Interviewer: A lysine on one of the target's helices faces a cluster of acidic antibody side chains. The target is a Staphylococcaceae protein of the glyoxalase/bleomycin resistance/extradiol dioxygenase family, and the binder is an Fv, with each chain numbered sequentially.

Target: MFNVIPYFNYQNTLQALEFYETKLGATNVQKVMGDSEMFKDMPEEYKMPEEVAKNFVMNASFTLLDKTFMASDTWGNRDINNEGAQVCFIFDGNDEEAVNRVKDLFQKAELAGCKIPMPLGPTEWTNLYGSFTDPFGVSWMASAE

Starting Fv: VH: QVQLVQSGAEVKKPGSSVKVSCKASGYTIRRYVIHWVRQAPGQGLEWIGYILLAWDMIEYNQKFKDKATITADESTNTAYMELSSLRSEDTAVYYCARLKEEEDYWGQGTLVTVSS VL: DIQMTQSPSTLSASVGDRVTITCSASSSLEEIHWYQQKPGKAPKLLIYTTDELESGVPARFSGSGSGTEFTLTISSLQPDDFATYYCHQDKYIPYTFGQGTKVEVK

Predicted starting complex, target first:
């Protein structure tokens, strides 16, 4: 059996995690930093310098709307382009708790200054749909079924 | 003894570019972070970015991402920072530095003056 | 970005005075560093990891603090100590410095 977990790279994952936790209500934030004790026995040639390692997120996870996401800092000098991939939360439009949680998320995103290409509301195909783009270029969608 | 020696002062016209060099001696730059920091006349210190060759990492302060290009040449043990599309507000002293806890080493600074 | 706000911006003092400089961070930090800079010179690391003196730094310098509030203290100011002092954080990119505190002769 296989599971799928969305995995993001950020230029500054610590900043992204702080935004998600404090502005969007993400929970269960866990981080493995580059200076973690689990790397202490690595050959010195493979260890990142301490001043970088202490701030480099090797792997992180967080929970948003009951789903787990993973993240890490980028390796190498790479630009991050998220234009071609989006996250879509599918939820039961008849579940009042789920509907309220999605509305709350979109309100938090708006208050946090996210771009709102599609305000949360009814469409021709669903009673509740919307999308927002966070400051790191990740697009988040929600669609009732 | 670790030493960072920068290229000399530059006077440039608006719109041009400049490349500042930072030659390291007493160590090999590949496995050490080299930072670039600027100080405009009468102002404080601003971090521009760093390079770490062994990990192919170059990080920028977003303020300078379209202004500065940081590179290094391991064969000459030299780091570089190029400033493009120079404007008068780019006038500053630019430092390279190795900022390790317990041990920091700074270049002598390079004055870049942008004037008509 | 983490803003580092130093107080005061300028301080007039006499030799022998006790000097205290504060640094407030916009977010909690595990540690900060202090630099000393004299006119025409590169900055010099003074205190690292909040309270550890760099080699060769006189014992009259000390650092303390945690969270968002940090302090540099010079117990008895000497002529060599008239300079500008910067706090610095290197936890979050972009790395940032305080605006500086100029300690000048009264």
């Amino acid at each position: 059996m296989f599971n799928v977990i969305p995995y993001f790279n950020y230029q500054n994952t610590l900043q992204a995690l702080e935004f998600y936790e404090t502005k969007l209500g993400a929970t269960n934030v866990q981080k493995v930093m580059g200076d973690s004790e689990m790397f202490k026995d690595m050959p010195e040639e493979y260890k990142m310098p301490e001043e970088v390692a202490k701030n480099f997120v090797m792997n992180a996870s967080f929970t948003l709307l009951d789903k787990t996401f993973m993240a890490s800092d980028t390796w190498g000098n790479r630009d991050i382009n998220n234009e071609g991939a989006q996250v879509c939360f599918i939820f039961d439009g008849n579940d009042e708790e789920a509907v309220n949680r999605v509305k709350d998320l979109f309100q938090k995103a708006e208050l946090a200054g996210c771009k709102i290409p599609m305000p949360l509301g009814p469409t021709e195909w669903t009673n509740l749909y919307g999308s927002f783009t966070d400051p790191f270029g990740v697009s988040w969608m929600a669609s009732a079924e | 003894q670790v030493q960072l020696v920068q290229s000399g002062a530059e006077v440039k016209k608006p719109g041009s570019s400049v490349k500042v060099s930072c030659k390291a001696s007493g160590y090999t730059i590949r496995r050490y972070v080299i930072h670039w920091v600027r100080q405009a006349p009468g102002q404080g210190l601003e971090w521009i970015g760093y390079i770490l060759l062994a990990w192919d990492m170059i990080e920028y302060n977003q303020k300078f991402k379209d202004k500065a290009t940081i590179t290094a040449d391991e064969s000459t043990n030299t780091a570089y920072m190029e400033l493009s599309s120079l404007r008068s507000e780019d006038t500053a002293v630019y430092y390279c530095a190795r900022l390790k806890e317990e041990e920091d080493y700074w270049g002598q600074g390079t004055l870049v003056t942008v004037s008509s | 970005d983490i803003q580092m706000t130093q107080s005061p911006s300028t301080l007039s003092a006499s030799v022998g005075d006790r000097v205290t400089i504060t640094c407030s961070a916009s977010s909690s930090l595990e540690e900060i560093h202090w630099y000393q800079q004299k006119p025409g010179k590169a900055p010099k690391l003074l205190i690292y990891t909040t309270d550890e003196l760099e080699s060769g730094v006189p014992a009259r310098f000390s650092g303390s603090g945690s969270g968002t509030e940090f302090t540099l203290t010079i117990s008895s100011l000497q002529p060599d100590d008239f300079a500008t002092y910067y706090c610095h954080q290197d936890k979050y990119i972009p790395y940032t410095f305080g605006q500086g505190t100029k300690v000048e002769v009264k």

Which lysine is it?

Designer: Target K54, which forms salt bridges with heavy E101, light E31 and light D90. All structures and binding changes here come from prediction, with nothing measured at the bench.

Interviewer: What does the first step, heavy I58L, do?

Designer: Predicted affinity is about the same, so the starting design remains the template, our best so far. Either isomer rests against target N77 from CDR-H2. Light K91 gains a hydrogen bond to the target K54 backbone, to no evident benefit.

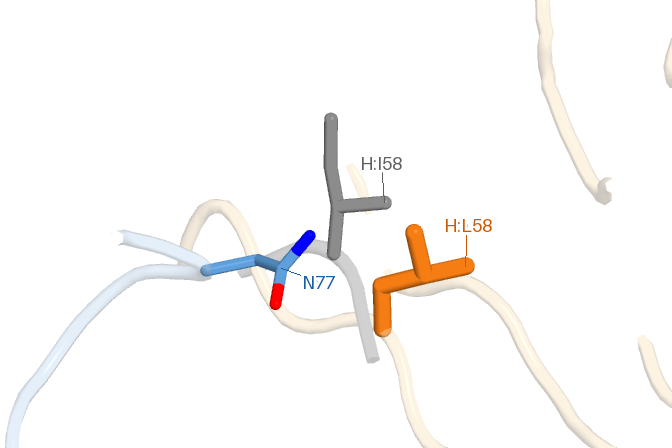
Heavy I58L beside target N77, with the old side chain gray, the new one orange and target residues blue. In every panel, a dashed line is a polar contact in that particular model; the text goes by what most predictions agree on, which may be fewer bonds.

Interviewer: And heavy I58Y?

Designer: Predicted binding is essentially unchanged, and isoleucine stays. The ring meets the same target N77, suggesting room for varied shapes.

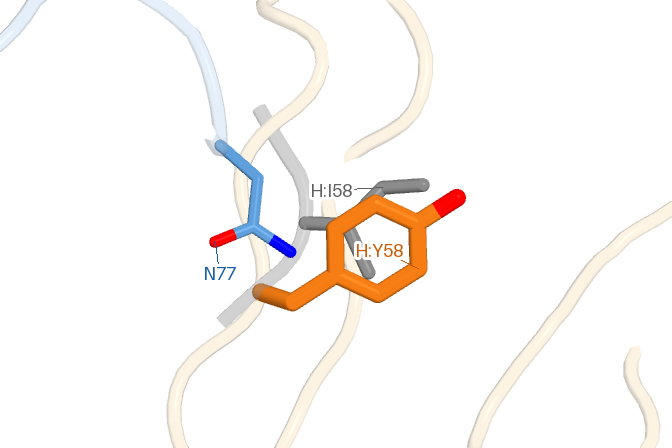
Heavy I58Y beside target N77.

Interviewer: What about heavy Y50W?

Designer: It makes little difference to predicted affinity and isn't kept. Both aromatics cover target V52, so the larger ring seems to add nothing useful.

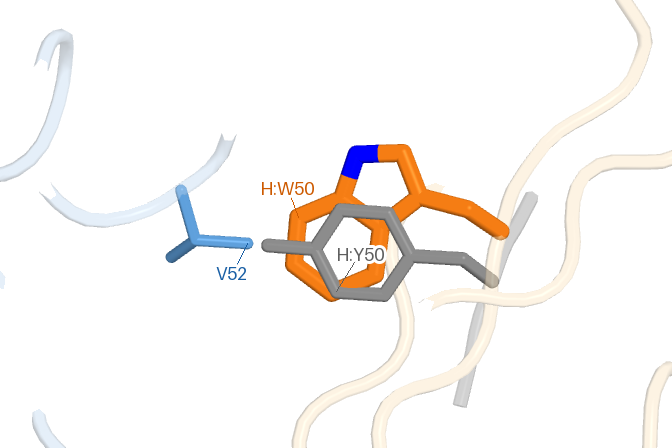
Heavy Y50W beside target V52.

Interviewer: Heavy W55F?

Designer: Predicted binding is stronger, and this becomes the template. Phenylalanine keeps tryptophan's contacts with target Y46, K47, M48 and W75, though not P49, while heavy R31 gains a hydrogen bond to the target K47 backbone. The smaller ring may let that loop settle closer.

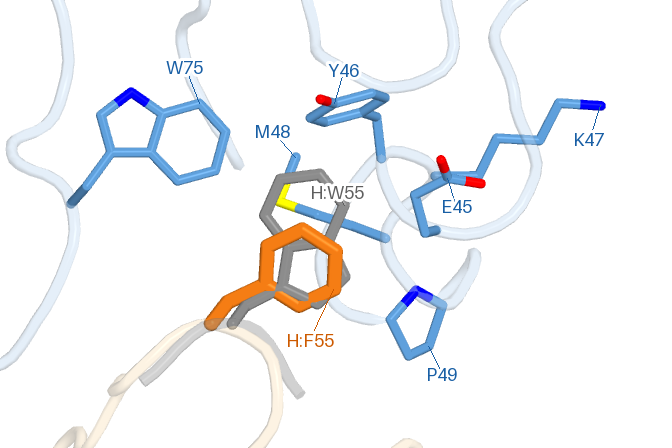
Heavy W55F with target E45, Y46, K47, M48, P49 and W75.

Interviewer: How does light K91Y fare?

Designer: Predicted affinity is far higher, so the mutation joins the template. In CDR-L3, lysine offers a backbone hydrogen bond to target N55. Tyrosine keeps it and also lies against target L14, K54 and N55. The ring probably buries surface that the flexible, charged lysine leaves exposed.

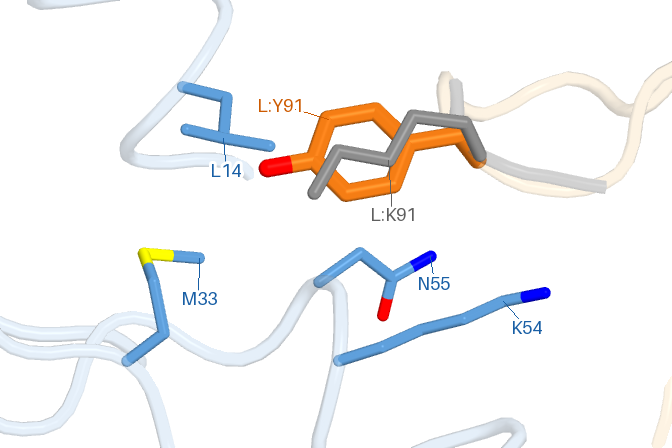
Light K91Y with target L14, M33, K54 and N55.

Interviewer: And heavy D56G?

Designer: Predicted binding is weaker, so aspartate stays. Both versions form a backbone-to-backbone hydrogen bond with target N77, leaving the drop unexplained by contacts. Glycine may loosen CDR-H2.

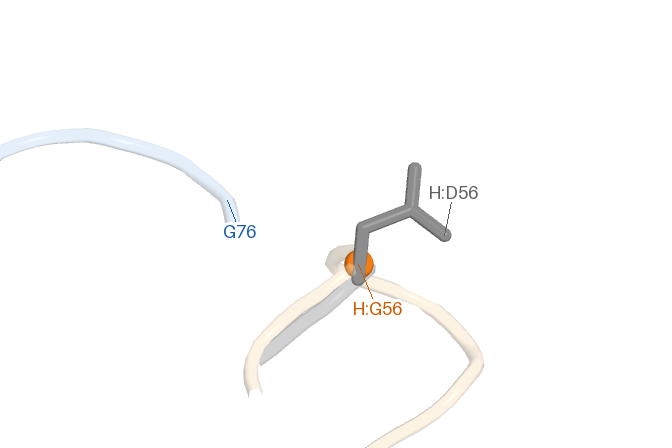
Heavy D56G near target G76.

Interviewer: What happens with light D90L?

Designer: Predicted affinity is far lower, and the template stands. Leucine trades the salt bridge with target K54 for contact with target E51, and light Y91 loses its packing against target L14 and N55. Heavy V33 reaches target P49, and heavy E101 pairs with target K54 but nears the like-charged target E50. A greasy side chain seems ill suited to this charged spot.

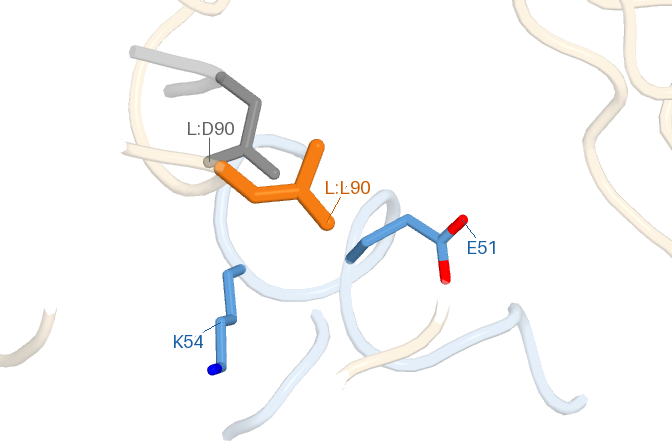
Light D90L with target E51 and K54.

Interviewer: Light I93T?

Designer: It makes predicted binding much weaker and is dropped. Either residue only grazes target N12 and N55, so the contacts don't account for it.

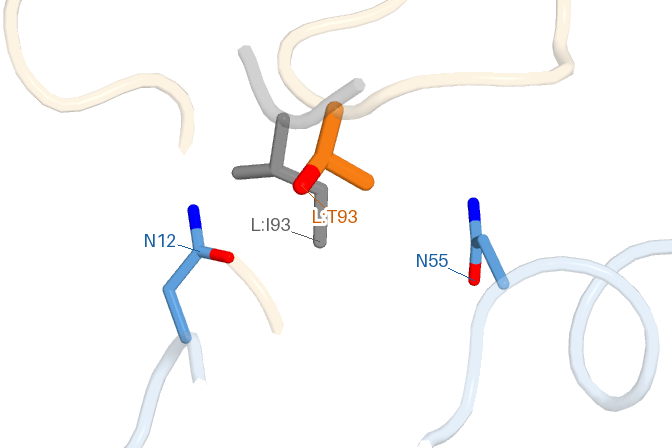
Light I93T with target N12 and N55.

Interviewer: What about heavy V33I together with light Y91A?

Designer: Predicted affinity is far lower, and neither is kept. No reliable bound structure emerges, so the new contacts are unknown. Alanine removes the ring covering target L14, K54 and N55, while isoleucine might crowd target E51, where the CDR-H1 valine sits. Either could be responsible.

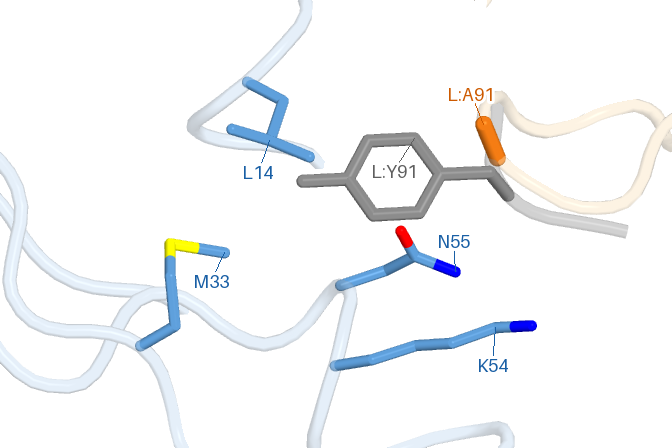
Light Y91A with target L14, M33, K54 and N55.

Interviewer: And heavy Y50K with light I93Q?

Designer: The pair gives much weaker predicted binding and is discarded. Lysine hardly reaches target V52, which tyrosine covers, while glutamine settles against target N12. Light D90 gains a backbone hydrogen bond to target N55, but light Y91 slips off target K54. Lost nonpolar packing is a plausible cause, though the mutations can't be separated.

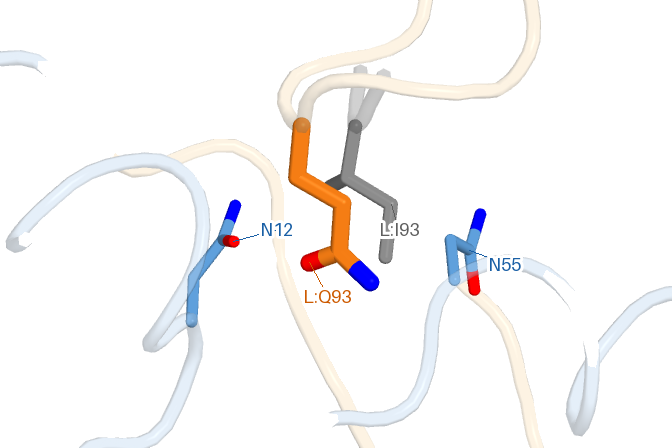
Light I93Q with target N12 and N55.

Interviewer: Heavy L99I plus light Y95T?

Designer: Predicted affinity is far lower, leaving the template as it is. Heavy 99, in CDR-H3, just brushes target E51 either way. Threonine loses tyrosine's hydrogen bond to target N55 and finds no lasting contact. Light Y91 leaves target L14, although light D90 gains a backbone hydrogen bond to target N55. I suspect the missing tyrosine, but this step doesn't isolate it.

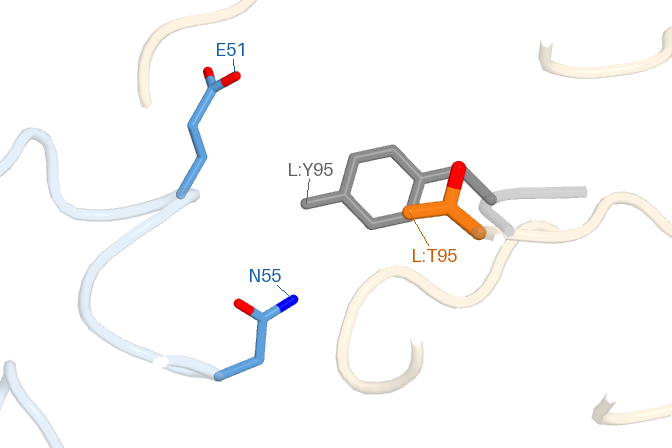
Light Y95T with target E51 and N55.

Interviewer: What does light Y95W do?

Designer: Predicted binding is weaker, so tyrosine stays. Tryptophan only skims target E51 and N55, losing the hydrogen bond to the latter, and a salt bridge gained between heavy E101 and target K54 doesn't compensate. Tyrosine's hydroxyl seems to matter beyond aromatic bulk.

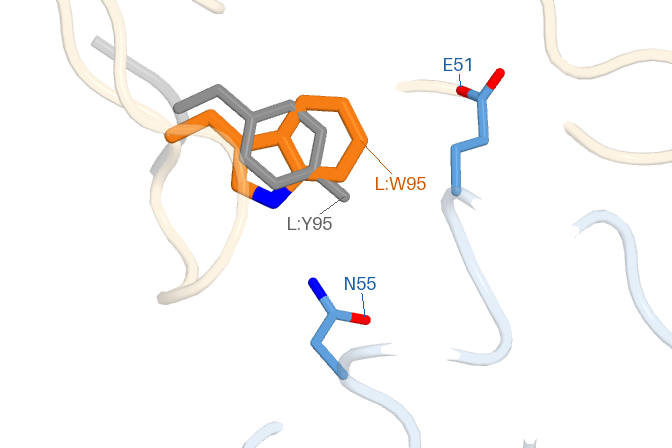
Light Y95W with target E51 and N55.

Interviewer: How about heavy I58L with light I93K?

Designer: Predicted affinity is higher, and both enter the template. Leucine rests against target N77, which isoleucine only brushes in this background. Lysine, like its predecessor, stays at the fringe of target N12 and N55. Heavy I58L alone is neutral in the starting design, hinting at a role for lysine, but the credit remains uncertain.

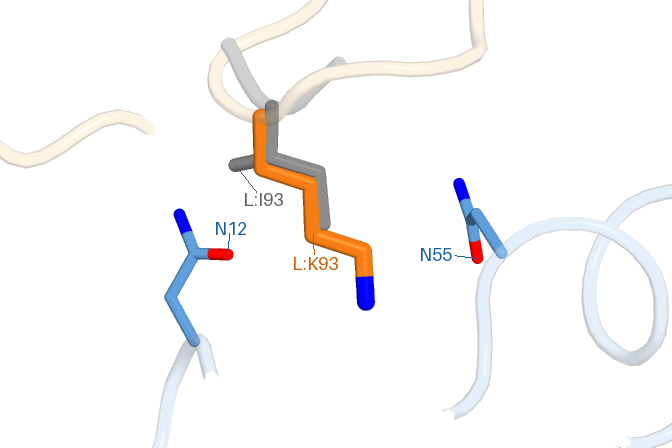
Light I93K with target N12 and N55.

Interviewer: And light Y91K with light K93T?

Designer: Predicted binding is far weaker, and neither is adopted. Lysine touches target L14 but loses tyrosine's contacts with target K54 and N55, and light Y95 loses its hydrogen bond to target N55. New hydrogen bonds, from threonine to target N12 and from the light D90 backbone to target N55, don't make up for that. Both incoming residues fare poorly in earlier single comparisons, so both may contribute.

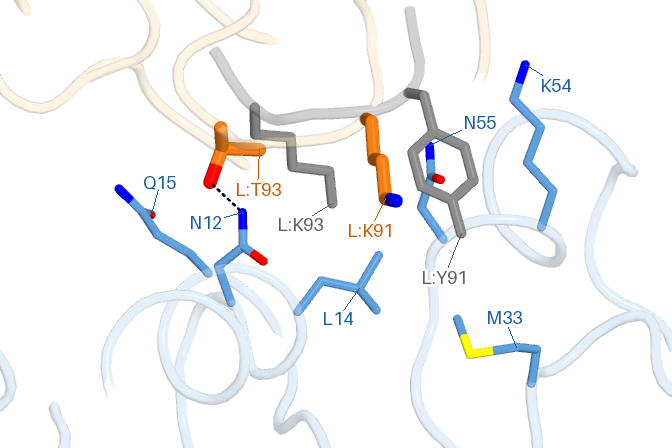
Light Y91K and light K93T with target N12, L14, Q15, M33, K54 and N55.

Interviewer: Which design comes out best?

Designer: The one carrying heavy W55F and I58L with light K91Y and I93K. Its predicted affinity is far higher than the starting design's, and its interface is modelled with confidence.

Final Fv: VH: QVQLVQSGAEVKKPGSSVKVSCKASGYTIRRYVIHWVRQAPGQGLEWIGYILLAFDMLEYNQKFKDKATITADESTNTAYMELSSLRSEDTAVYYCARLKEEEDYWGQGTLVTVSS VL: DIQMTQSPSTLSASVGDRVTITCSASSSLEEIHWYQQKPGKAPKLLIYTTDELESGVPARFSGSGSGTEFTLTISSLQPDDFATYYCHQDYYKPYTFGQGTKVEVK

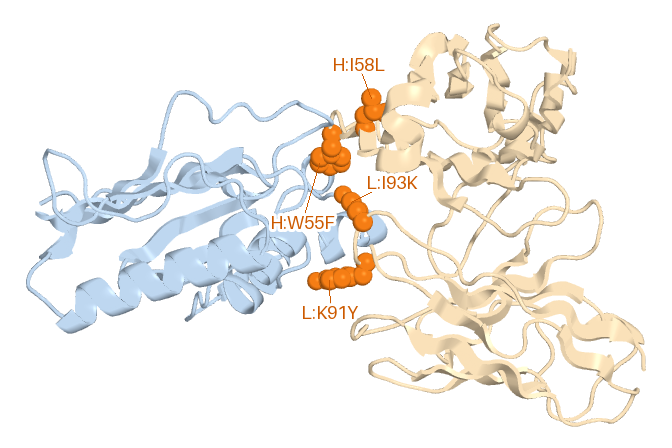
The final complex, with the target pale blue, the binder pale orange and side chains that differ from the start as orange spheres.

Interviewer: So what does this target want from a binder?

Designer: The predictions favor acidic partners for target K54, notably light D90, alongside light E31 and heavy E101. They favor tyrosine at light 91 to cover target L14, K54 and N55, and at light 95 to hydrogen-bond with target N55. On the heavy chain, they prefer phenylalanine to tryptophan at 55, against target Y46 through P49, with heavy R31 bonding to the neighboring target backbone. Either tyrosine or tryptophan at heavy 50 serves target V52, and heavy 58 accepts several bulky side chains.

They disfavor leucine at light 90, lysine at light 91, tryptophan at light 95 and glycine at heavy 56. They also disfavor threonine at light 93, where the best design has lysine, even though that position hardly meets the target.